Interviewer: The target is esterase YqiA from Gammaproteobacteria: MAVLIYIHGFNSSECSHKANVLKQAAHSFHAEDTFISPRLSWQPKLAIQQLEELIEANLWQGVTLIGSSLGGFYAVYLTEKYAIKSILVNPAMQAPMLLKDYLGPQLNPYTNEMYELTDEHMVELEALVVAAPTSPRYWLMVQEGDEVLDYRAALQAFPDAAKLTHEKGGDHSFTDFQRFSADIFKFAEITTN

The starting minibinder is: NSDSDDEEGLSPEDRVAYDKFILQFAGAEDLSDLSDEEIAKNKEKFARVWRNYKFIRDGDYEL

Structure prediction before any mutation:
């Protein structure tokens, strides 16, 4: 049975809104065992190691990734590494540049974890940059109203995406995300009935 | 002022989280152990962190 792995973003957790939308969809599709949403380490190297272990354990049955923001950046690296497919939701295509503005002390509002983001962590993120992703492996989902990221960076990186959802409004959270639950599980090759 | 959320309107749990940041990065167990200058320096340092925390939490965002 194929699996769908959710990759949450920076200062988030497996309890984020979009993760919960997909968890509830998996339940309604009687497919709870197909949906995996790990709580990732805030440290990029450790987060990638967690995801690599999950992917490798499930490759034999089929893996699709879905990543939001920083989770999208991780998803691109992992998709190219394992030659799999993924769904990118308002992805942070230039995550090392974005997160430089967040150096120093951090508080995760989902877990209440306190930590310090340093230049060494930026080096870890830089090691994950993919210059030329294989566009047909991706379903790109962007909303132009995204107030955190420039959606055009993602459009330019994936000119031949397997699927494109491009909406003129919205915001960084990707409003009304639940609309796509059935199509997401279908893209992951998971039965929805 | 961009820092008004740091002192007013904090829920009880937000007050606890905010004070914990001040103490941890000042290296103290109690706010009474800090000079007024140390308190001011740490509050400024965390104003950015607090705004980002609220932004993510209030919007249910992932960055």
């Amino acid at each position: 049975m194929a699996v769908l792995i959710y990759i949450h973003g920076f200062n988030s957790s497996e309890c984020s809104h979009k993760a919960n939308v997909l968890k509830q969809a998996a339940h309604s599709f009687h497919a709870e065992d197909t949906f995996i949403s790990p709580r990732l380490s805030w440290q990029p190297k450790l987060a990638i190691q967690q995801l690599e272990e999950l992917i490798e354990a499930n490759l034999w049955q089929g893996v699709t990734l879905i990543g939001s923001s920083l989770g999208g950046f991780y998803a691109v690296y992992l998709t190219e590494k394992y030659a799999i497919k993924s769904i990118l939701v308002n992805p942070a295509m230039q995550a090392p540049m974005l997160l430089k503005d967040y150096l120093g002390p951090q508080l995760n509002p989902y877990t209440n974890e306190m930590y310090e983001l340093t230049d060494e962590h930026m080096v870890e993120l830089e090691a994950l940059v993919v210059a030329a992703p294989t566009s047909p492996r991706y379903w790109l989902m962007v909303q132009e109203g995204d107030e955190v990221l420039d959606y055009r960076a993602a459009l330019q990186a994936f000119p031949d995406a397997a699927k494109l959802t491009h909406e003129k409004g919205g915001d960084h959270s990707f409003t009304d995300f639940q609309r796509f639950s059935a199509d997401i599980f279908k893209f992951a090759e998971i039965t929805t009935n | 002022n961009s820092d008004s959320d740091d002192e007013e309107g904090l829920s009880p749990e937000d007050r606890v989280a905010y004070d914990k940041f001040i103490l941890q990065f000042a290296g103290a167990e109690d706010l009474s152990d800090l000079s007024d200058e140390e308190i001011a320096k740490n509050k400024e340092k965390f104003a950015r962190v607090w705004r980002n925390y609220k932004f993510i939490r209030d919007g249910d965002y992932e960055l």

All structures and outcomes here come from computation, not from measurement.

What happens with Ser4Asp + Glu44Lys + Leu63Ile in the binder?

Designer: It is a predicted gain, and this candidate becomes the incumbent, the design to build on. Residue 63 ends the binder's tail. Like leucine, isoleucine rests against target Phe10, Tyr102 and Val148 and makes backbone hydrogen bonds to Phe10, Ser69 and Leu70, but it also reaches Leu98. Its different branching may suit that hydrophobic pocket. Positions 4 and 44, in helices 1 and 3, have no lasting target contact, though their charges could contribute.

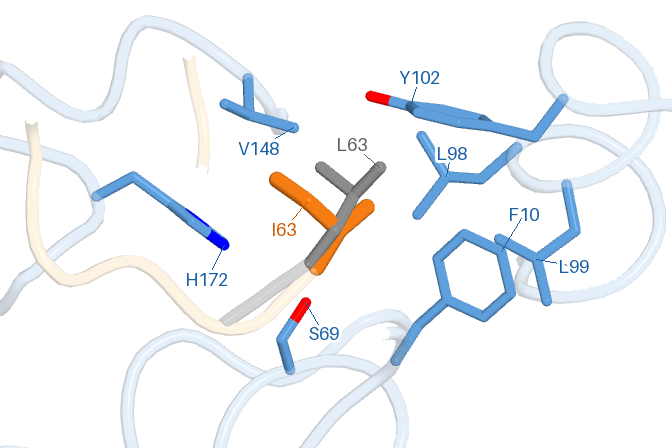
Leu63Ile, with the old side chain in gray, the new in orange, and target residues including Phe10, Leu98 and Tyr102 in blue. Throughout, dashed lines are the polar contacts of just the one model drawn; the description keeps to bonds found in a majority of the models.

Interviewer: What about Asn52Tyr + Tyr61Thr + Glu62Gln?

Designer: A large predicted loss, with no reliable placement on the target. In the incumbent, Asn52 in helix 3 touches target Tyr102. In the tail, Tyr61 hydrogen-bonds to target Glu147, and Glu62 forms a salt bridge with target Lys18. Removing the ring or the charge could hurt, as could added bulk at 52.

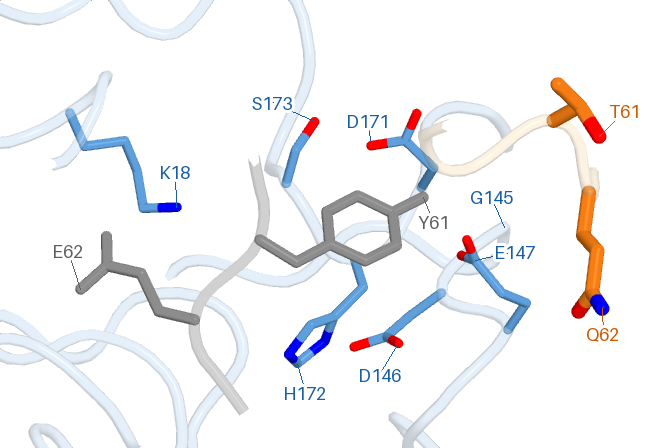
Glu62Gln and Tyr61Thr, overlaid on the earlier pose, with target Lys18, Glu147 and His172.

Interviewer: And Glu62Lys alone?

Designer: The predicted loss is again large, and the binding mode is unresolved. The binder's glutamate hydrogen-bonds to target Tyr6, Ser16 and the Gly9 backbone, besides pairing with Lys18. Lysine's side chain cannot accept those bonds and would put one positive charge beside another, which probably explains the result.

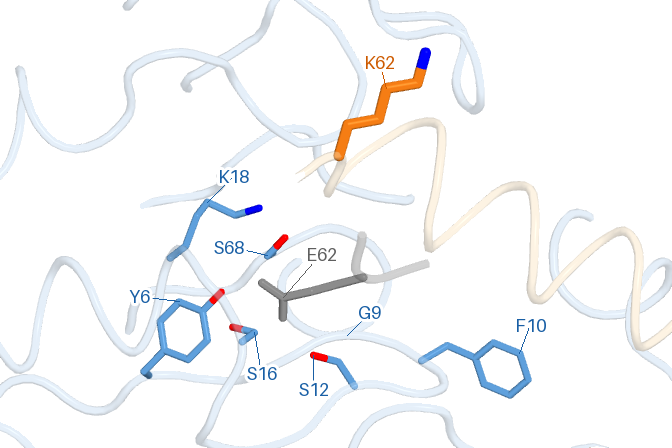
Glu62Lys, overlaid on the earlier pose, with target Tyr6, Ser16 and Lys18.

Interviewer: How does Phe55Leu + Gly59Val fare?

Designer: It gives a predicted loss and an uncertain pose. Both positions lie in helix 3, where Phe55 leans on target Glu147 and Val148, and Gly59 grazes target Ser173. Leucine may cover less surface, or valine may crowd the helix end.

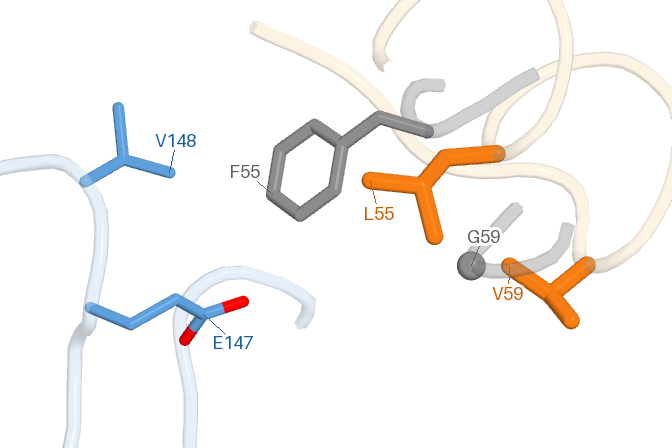
Phe55Leu and Gly59Val with target Glu147 and Val148.

Interviewer: What does Phe25Leu + Ile63Gln do?

Designer: It brings a large predicted loss, without a dependable model of the complex. Phe25 in helix 2 normally covers target Pro105 and Met114. Glutamine at 63 would put a polar amide into the hydrophobic pocket, a plausible cost, but the two mutations cannot be separated here.

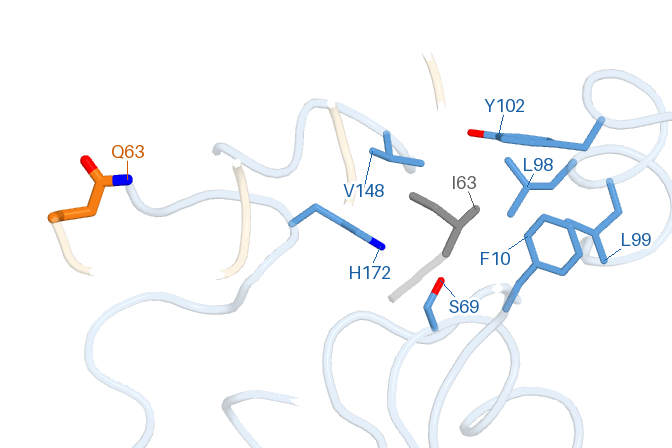
Ile63Gln, overlaid on the earlier pose, with target Phe10, Leu98 and Val148.

Interviewer: And Phe21Ile + Glu62Met?

Designer: Another large predicted loss, with the binder's position in doubt. Phe21 in helix 2 lies against target Pro105, Leu107 and Met114, where isoleucine would offer less surface. Methionine at 62 has neither the charge nor the oxygens of glutamate. Given the lysine result, losing that polar network may be enough.

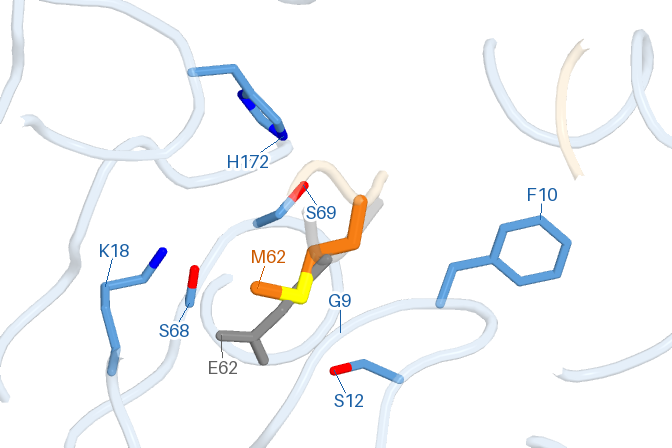
Glu62Met with target Gly9, Ser12, Lys18 and His172.

Interviewer: What comes of Phe25Val + Val49Met?

Designer: A predicted gain, and both are carried forward. In helix 3, Met49 keeps valine's contacts with target Pro105 and Gln106 and extends to Leu107. Val25 only brushes target Met114, and binder residues 21, 24 and 55 give up some packing. Methionine's long, flexible side chain may outweigh those costs.

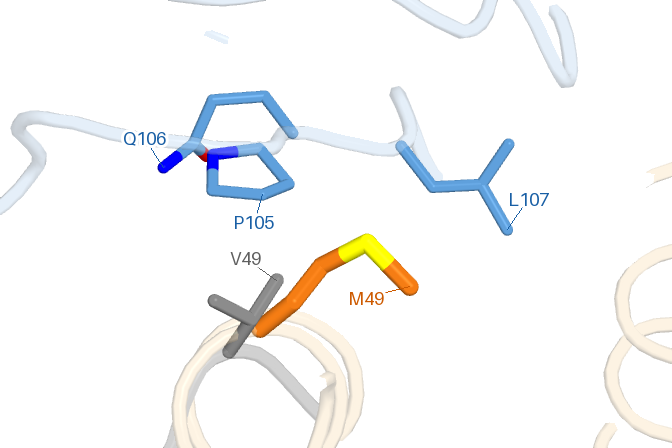
Val49Met with target Pro105, Gln106 and Leu107.

Interviewer: How about Val25Met + Phe55Gly + Tyr61Phe?

Designer: That candidate shows a large predicted loss and cannot be placed reliably. Glycine removes the ring that meets target Val148 and may loosen helix 3. Phenylalanine at 61 lacks the hydroxyl for bonding to target Glu147. Either could matter, as could enlarging the lightly engaged residue 25.

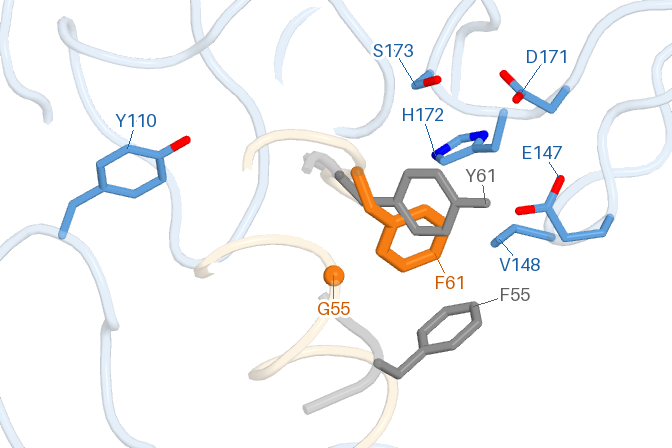
Tyr61Phe and Phe55Gly with target Tyr110, Glu147 and Val148.

Interviewer: And Tyr53Leu + Asp60Ser?

Designer: The prediction is a large loss, with no clear docking. Tyr53 in helix 3 spans target Leu107 and Pro109, while Asp60 in the tail hydrogen-bonds to target Tyr110. Both replacements are shorter and may fail to reach those partners.

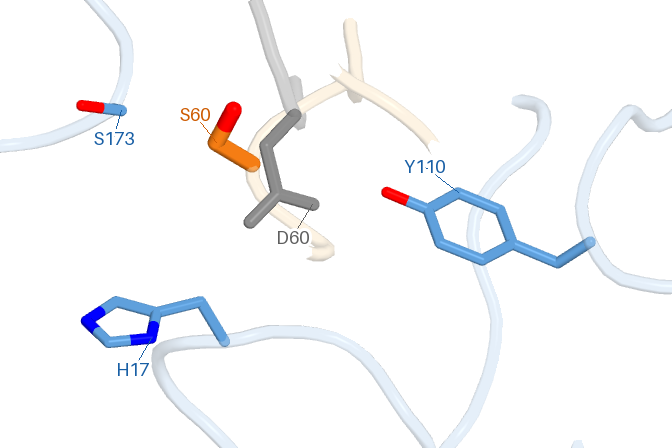
Asp60Ser with target His17, Tyr110 and Ser173.

Interviewer: What about Ile56Tyr + Ile63Leu?

Designer: This too is a large predicted loss with unsettled geometry. Ile56 in helix 3 sits against target Asn11 and Pro109, where tyrosine may be too bulky. Leucine at 63 fits in the starting design, so suspicion falls mainly on position 56, without proof.

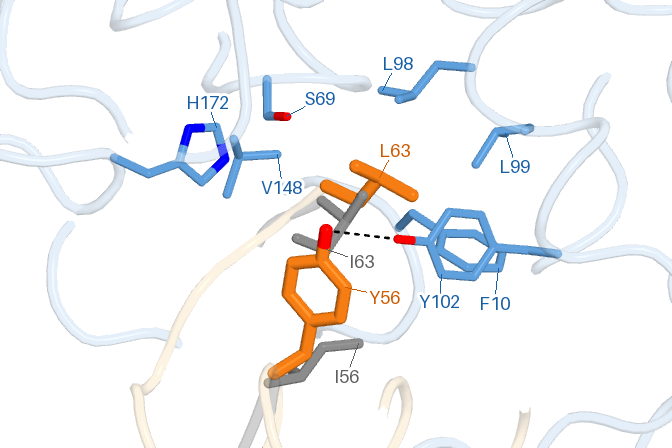
Ile63Leu and Ile56Tyr with target Phe10, Leu98 and Tyr102.

Interviewer: What happens with the reversion Met49Val?

Designer: It is a predicted loss, so methionine stays. Valine only skims target Pro105, whereas methionine lies along Pro105, Gln106 and Leu107. New contacts from binder residues 24, 25 and 60 do not compensate. This single mutation isolates the benefit of Met49, probably a matter of reach.

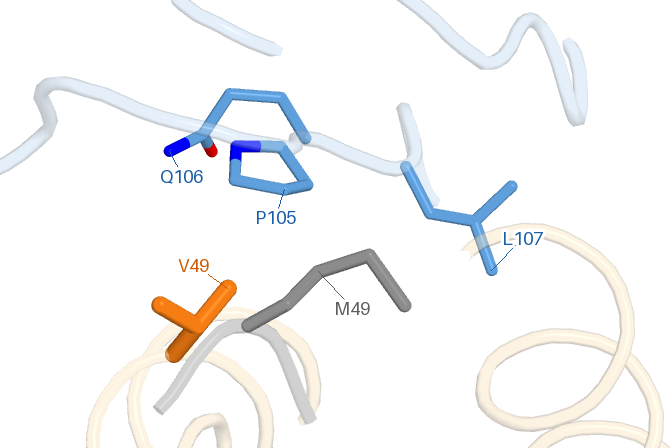
Met49Val with target Pro105, Gln106 and Leu107.

Interviewer: And Ile22Phe?

Designer: A predicted gain makes this the incumbent. Neither side chain at this helix 2 position keeps contact with the target, so direct contacts do not explain it. Nearby, Phe21 picks up target Pro105 and Gln106, and Gln24 regains target Met114, while binder residues 46, 48 and 49 shed contacts. The larger ring may adjust how the helices sit together.

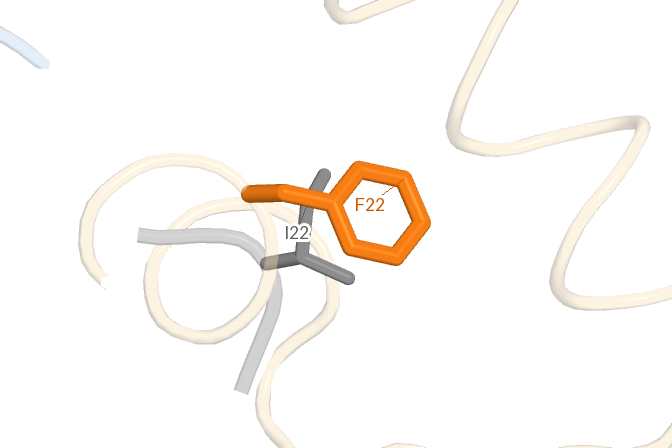
Ile22Phe, with the old binder overlaid on the new pose and no target residue near enough to draw.

Interviewer: How does Arg57Trp + Ile63Met compare?

Designer: It suffers a large predicted loss, and the binder shifts. In helix 3, tryptophan keeps arginine's contact with target Pro109 and adds Tyr110. Met63 retains the backbone bonds but misses target Leu98. Helix 2 also loses packing as helix 3 gains contacts. Poorer pocket fit or displacement by the bulky tryptophan could be responsible.

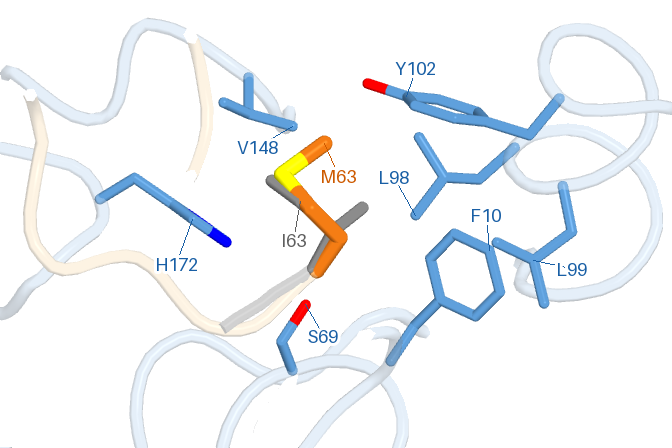
Ile63Met with target Phe10, Leu98, Tyr102 and Val148.

Interviewer: What of Arg48Lys + Tyr53Phe?

Designer: The prediction is essentially unchanged, so the incumbent stays. Arg48 in helix 3 forms a salt bridge with target Asp101 and bonds to its backbone, while lysine hardly reaches it. Met49 also slips off target Pro105. Phe53 still covers target Leu107 and Pro109, suggesting that the ring matters more than the hydroxyl.

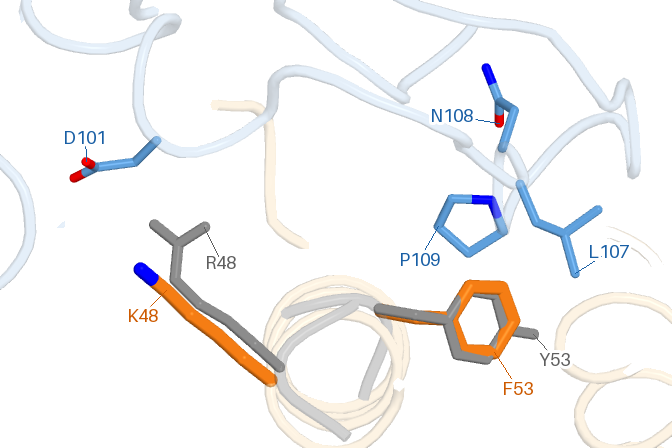
Tyr53Phe and Arg48Lys with target Asp101, Leu107 and Pro109.

Interviewer: And Lys20Arg + Asn52Gly?

Designer: They come out about level and are not kept. Either long side chain at 20, in helix 2, touches target Met114. Glycine gives up asparagine's contact with target Tyr102, so that contact seems to add little, unless the mutations offset each other.

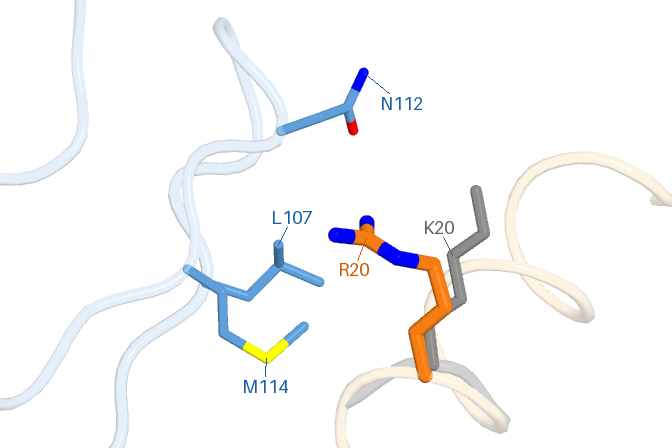
Lys20Arg with target Leu107, Asn112 and Met114.

Interviewer: What does Val25Phe + Arg48Lys give?

Designer: A predicted gain, and both enter the incumbent. Valine touches target Pro105, while the restored phenylalanine also covers Met114. Binder Phe21 trades target Pro105 and Gln106 for Asn112 and Met114, and binder Met49 recovers target Gln106. Lys48 keeps the bond to the backbone of target Asp101 without the salt bridge. Fuller hydrophobic packing is a likely reason, though neither mutation is isolated.

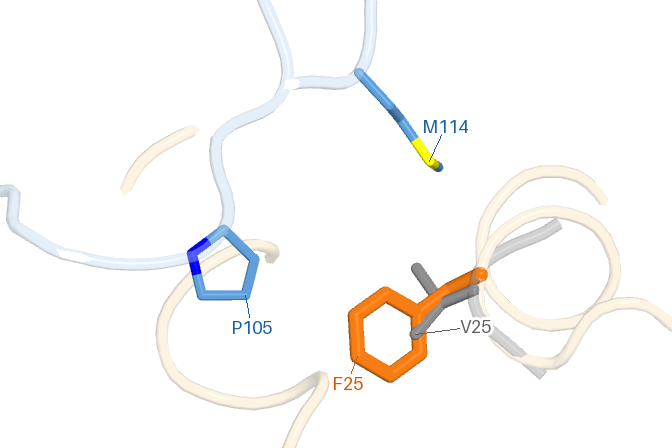
Val25Phe, with the old binder overlaid on the new pose, beside target Pro105 and Met114.

Interviewer: How about Gln24Val + Tyr61Asn?

Designer: The pair yields a predicted loss. Valine in helix 2 preserves the contact with target Met114. Asn61, however, loses tyrosine's hydrogen bonds to target Tyr110 and Glu147 and only grazes His172 and Ser173. Next door, Glu62 swaps its bond to target Ser16 for one to Ser12. The disturbed tail looks the likelier cause.

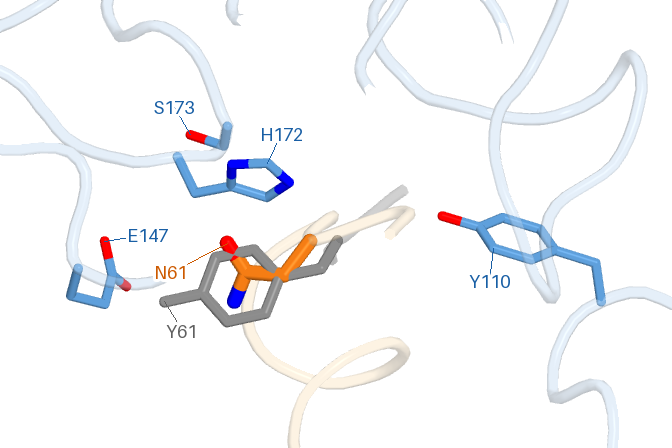
Tyr61Asn with target Tyr110, Glu147, His172 and Ser173.

Interviewer: And Phe21Gln + Ile56Tyr + Asp60Met?

Designer: A large loss is predicted, with no trustworthy arrangement of the complex. Glutamine removes the ring facing target Leu107, Asn112 and Met114, and methionine cannot reproduce aspartate's bond to target Tyr110. Tyrosine at 56 may again crowd target Asn11 and Pro109. Any of these could contribute.

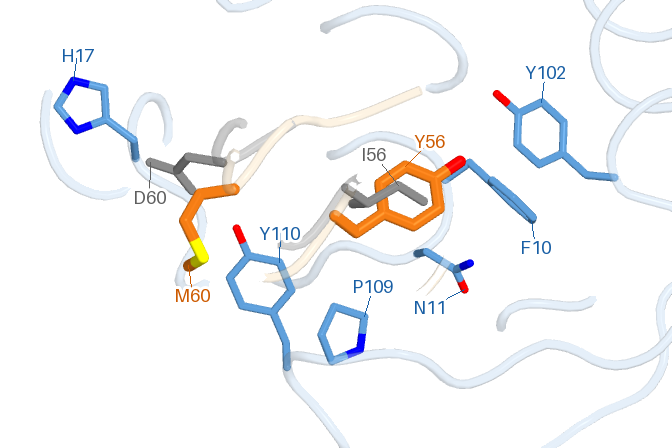
Ile56Tyr and Asp60Met with target Asn11, Pro109 and Tyr110.

Interviewer: Which design is best overall?

Designer: The incumbent carrying Ser4Asp + Ile22Phe + Glu44Lys + Arg48Lys + Val49Met + Leu63Ile, with Phe25 restored. It shows a large predicted gain over the start, and its interface is confidently modelled. Its sequence is: NSDDDDEEGLSPEDRVAYDKFFLQFAGAEDLSDLSDEEIAKNKKKFAKMWRNYKFIRDGDYEI

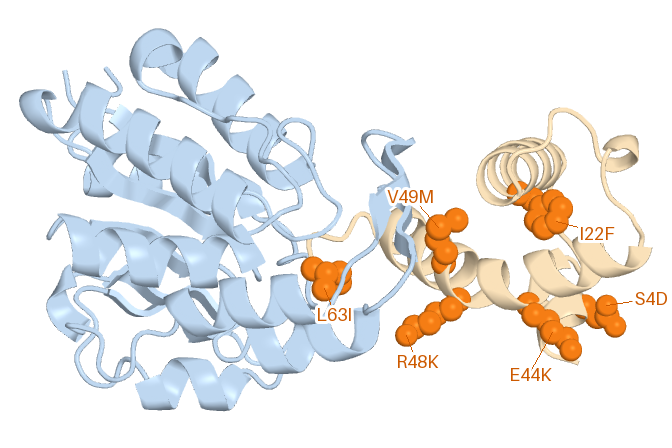
The whole final complex, with the target pale blue, the binder pale orange and side chains that differ from the start as orange spheres.

Interviewer: What does this target want from a binder?

Designer: The predictions favor a tail with closely matched chemistry: Asp60 bonding to target Tyr110, Tyr61 reaching target Glu147, and acidic Glu62 among target Tyr6, Ser16 and Lys18. The tail ends best in a branched hydrophobic residue, here Ile63, against target Phe10, Leu98, Tyr102 and Val148.

On the helices, they favor hydrophobic cover for target Pro105, Leu107, Pro109 and Met114, using rings at binder positions 21, 25 and 53, a long methionine at 49 and a compact isoleucine at 56. Binder Phe55 covers target Val148, and Phe22 in the binder appears to help indirectly. Positions 20, 48 and 52 seem more tolerant.

The clearest things to avoid are reversing the charge at 62 and shortening 49 to valine. On evidence from combined mutations only, the predictions also disfavor a neutral residue at 62, replacing Asp60 or Tyr61, shrinking 55, tyrosine at 56, and glutamine or methionine at 63.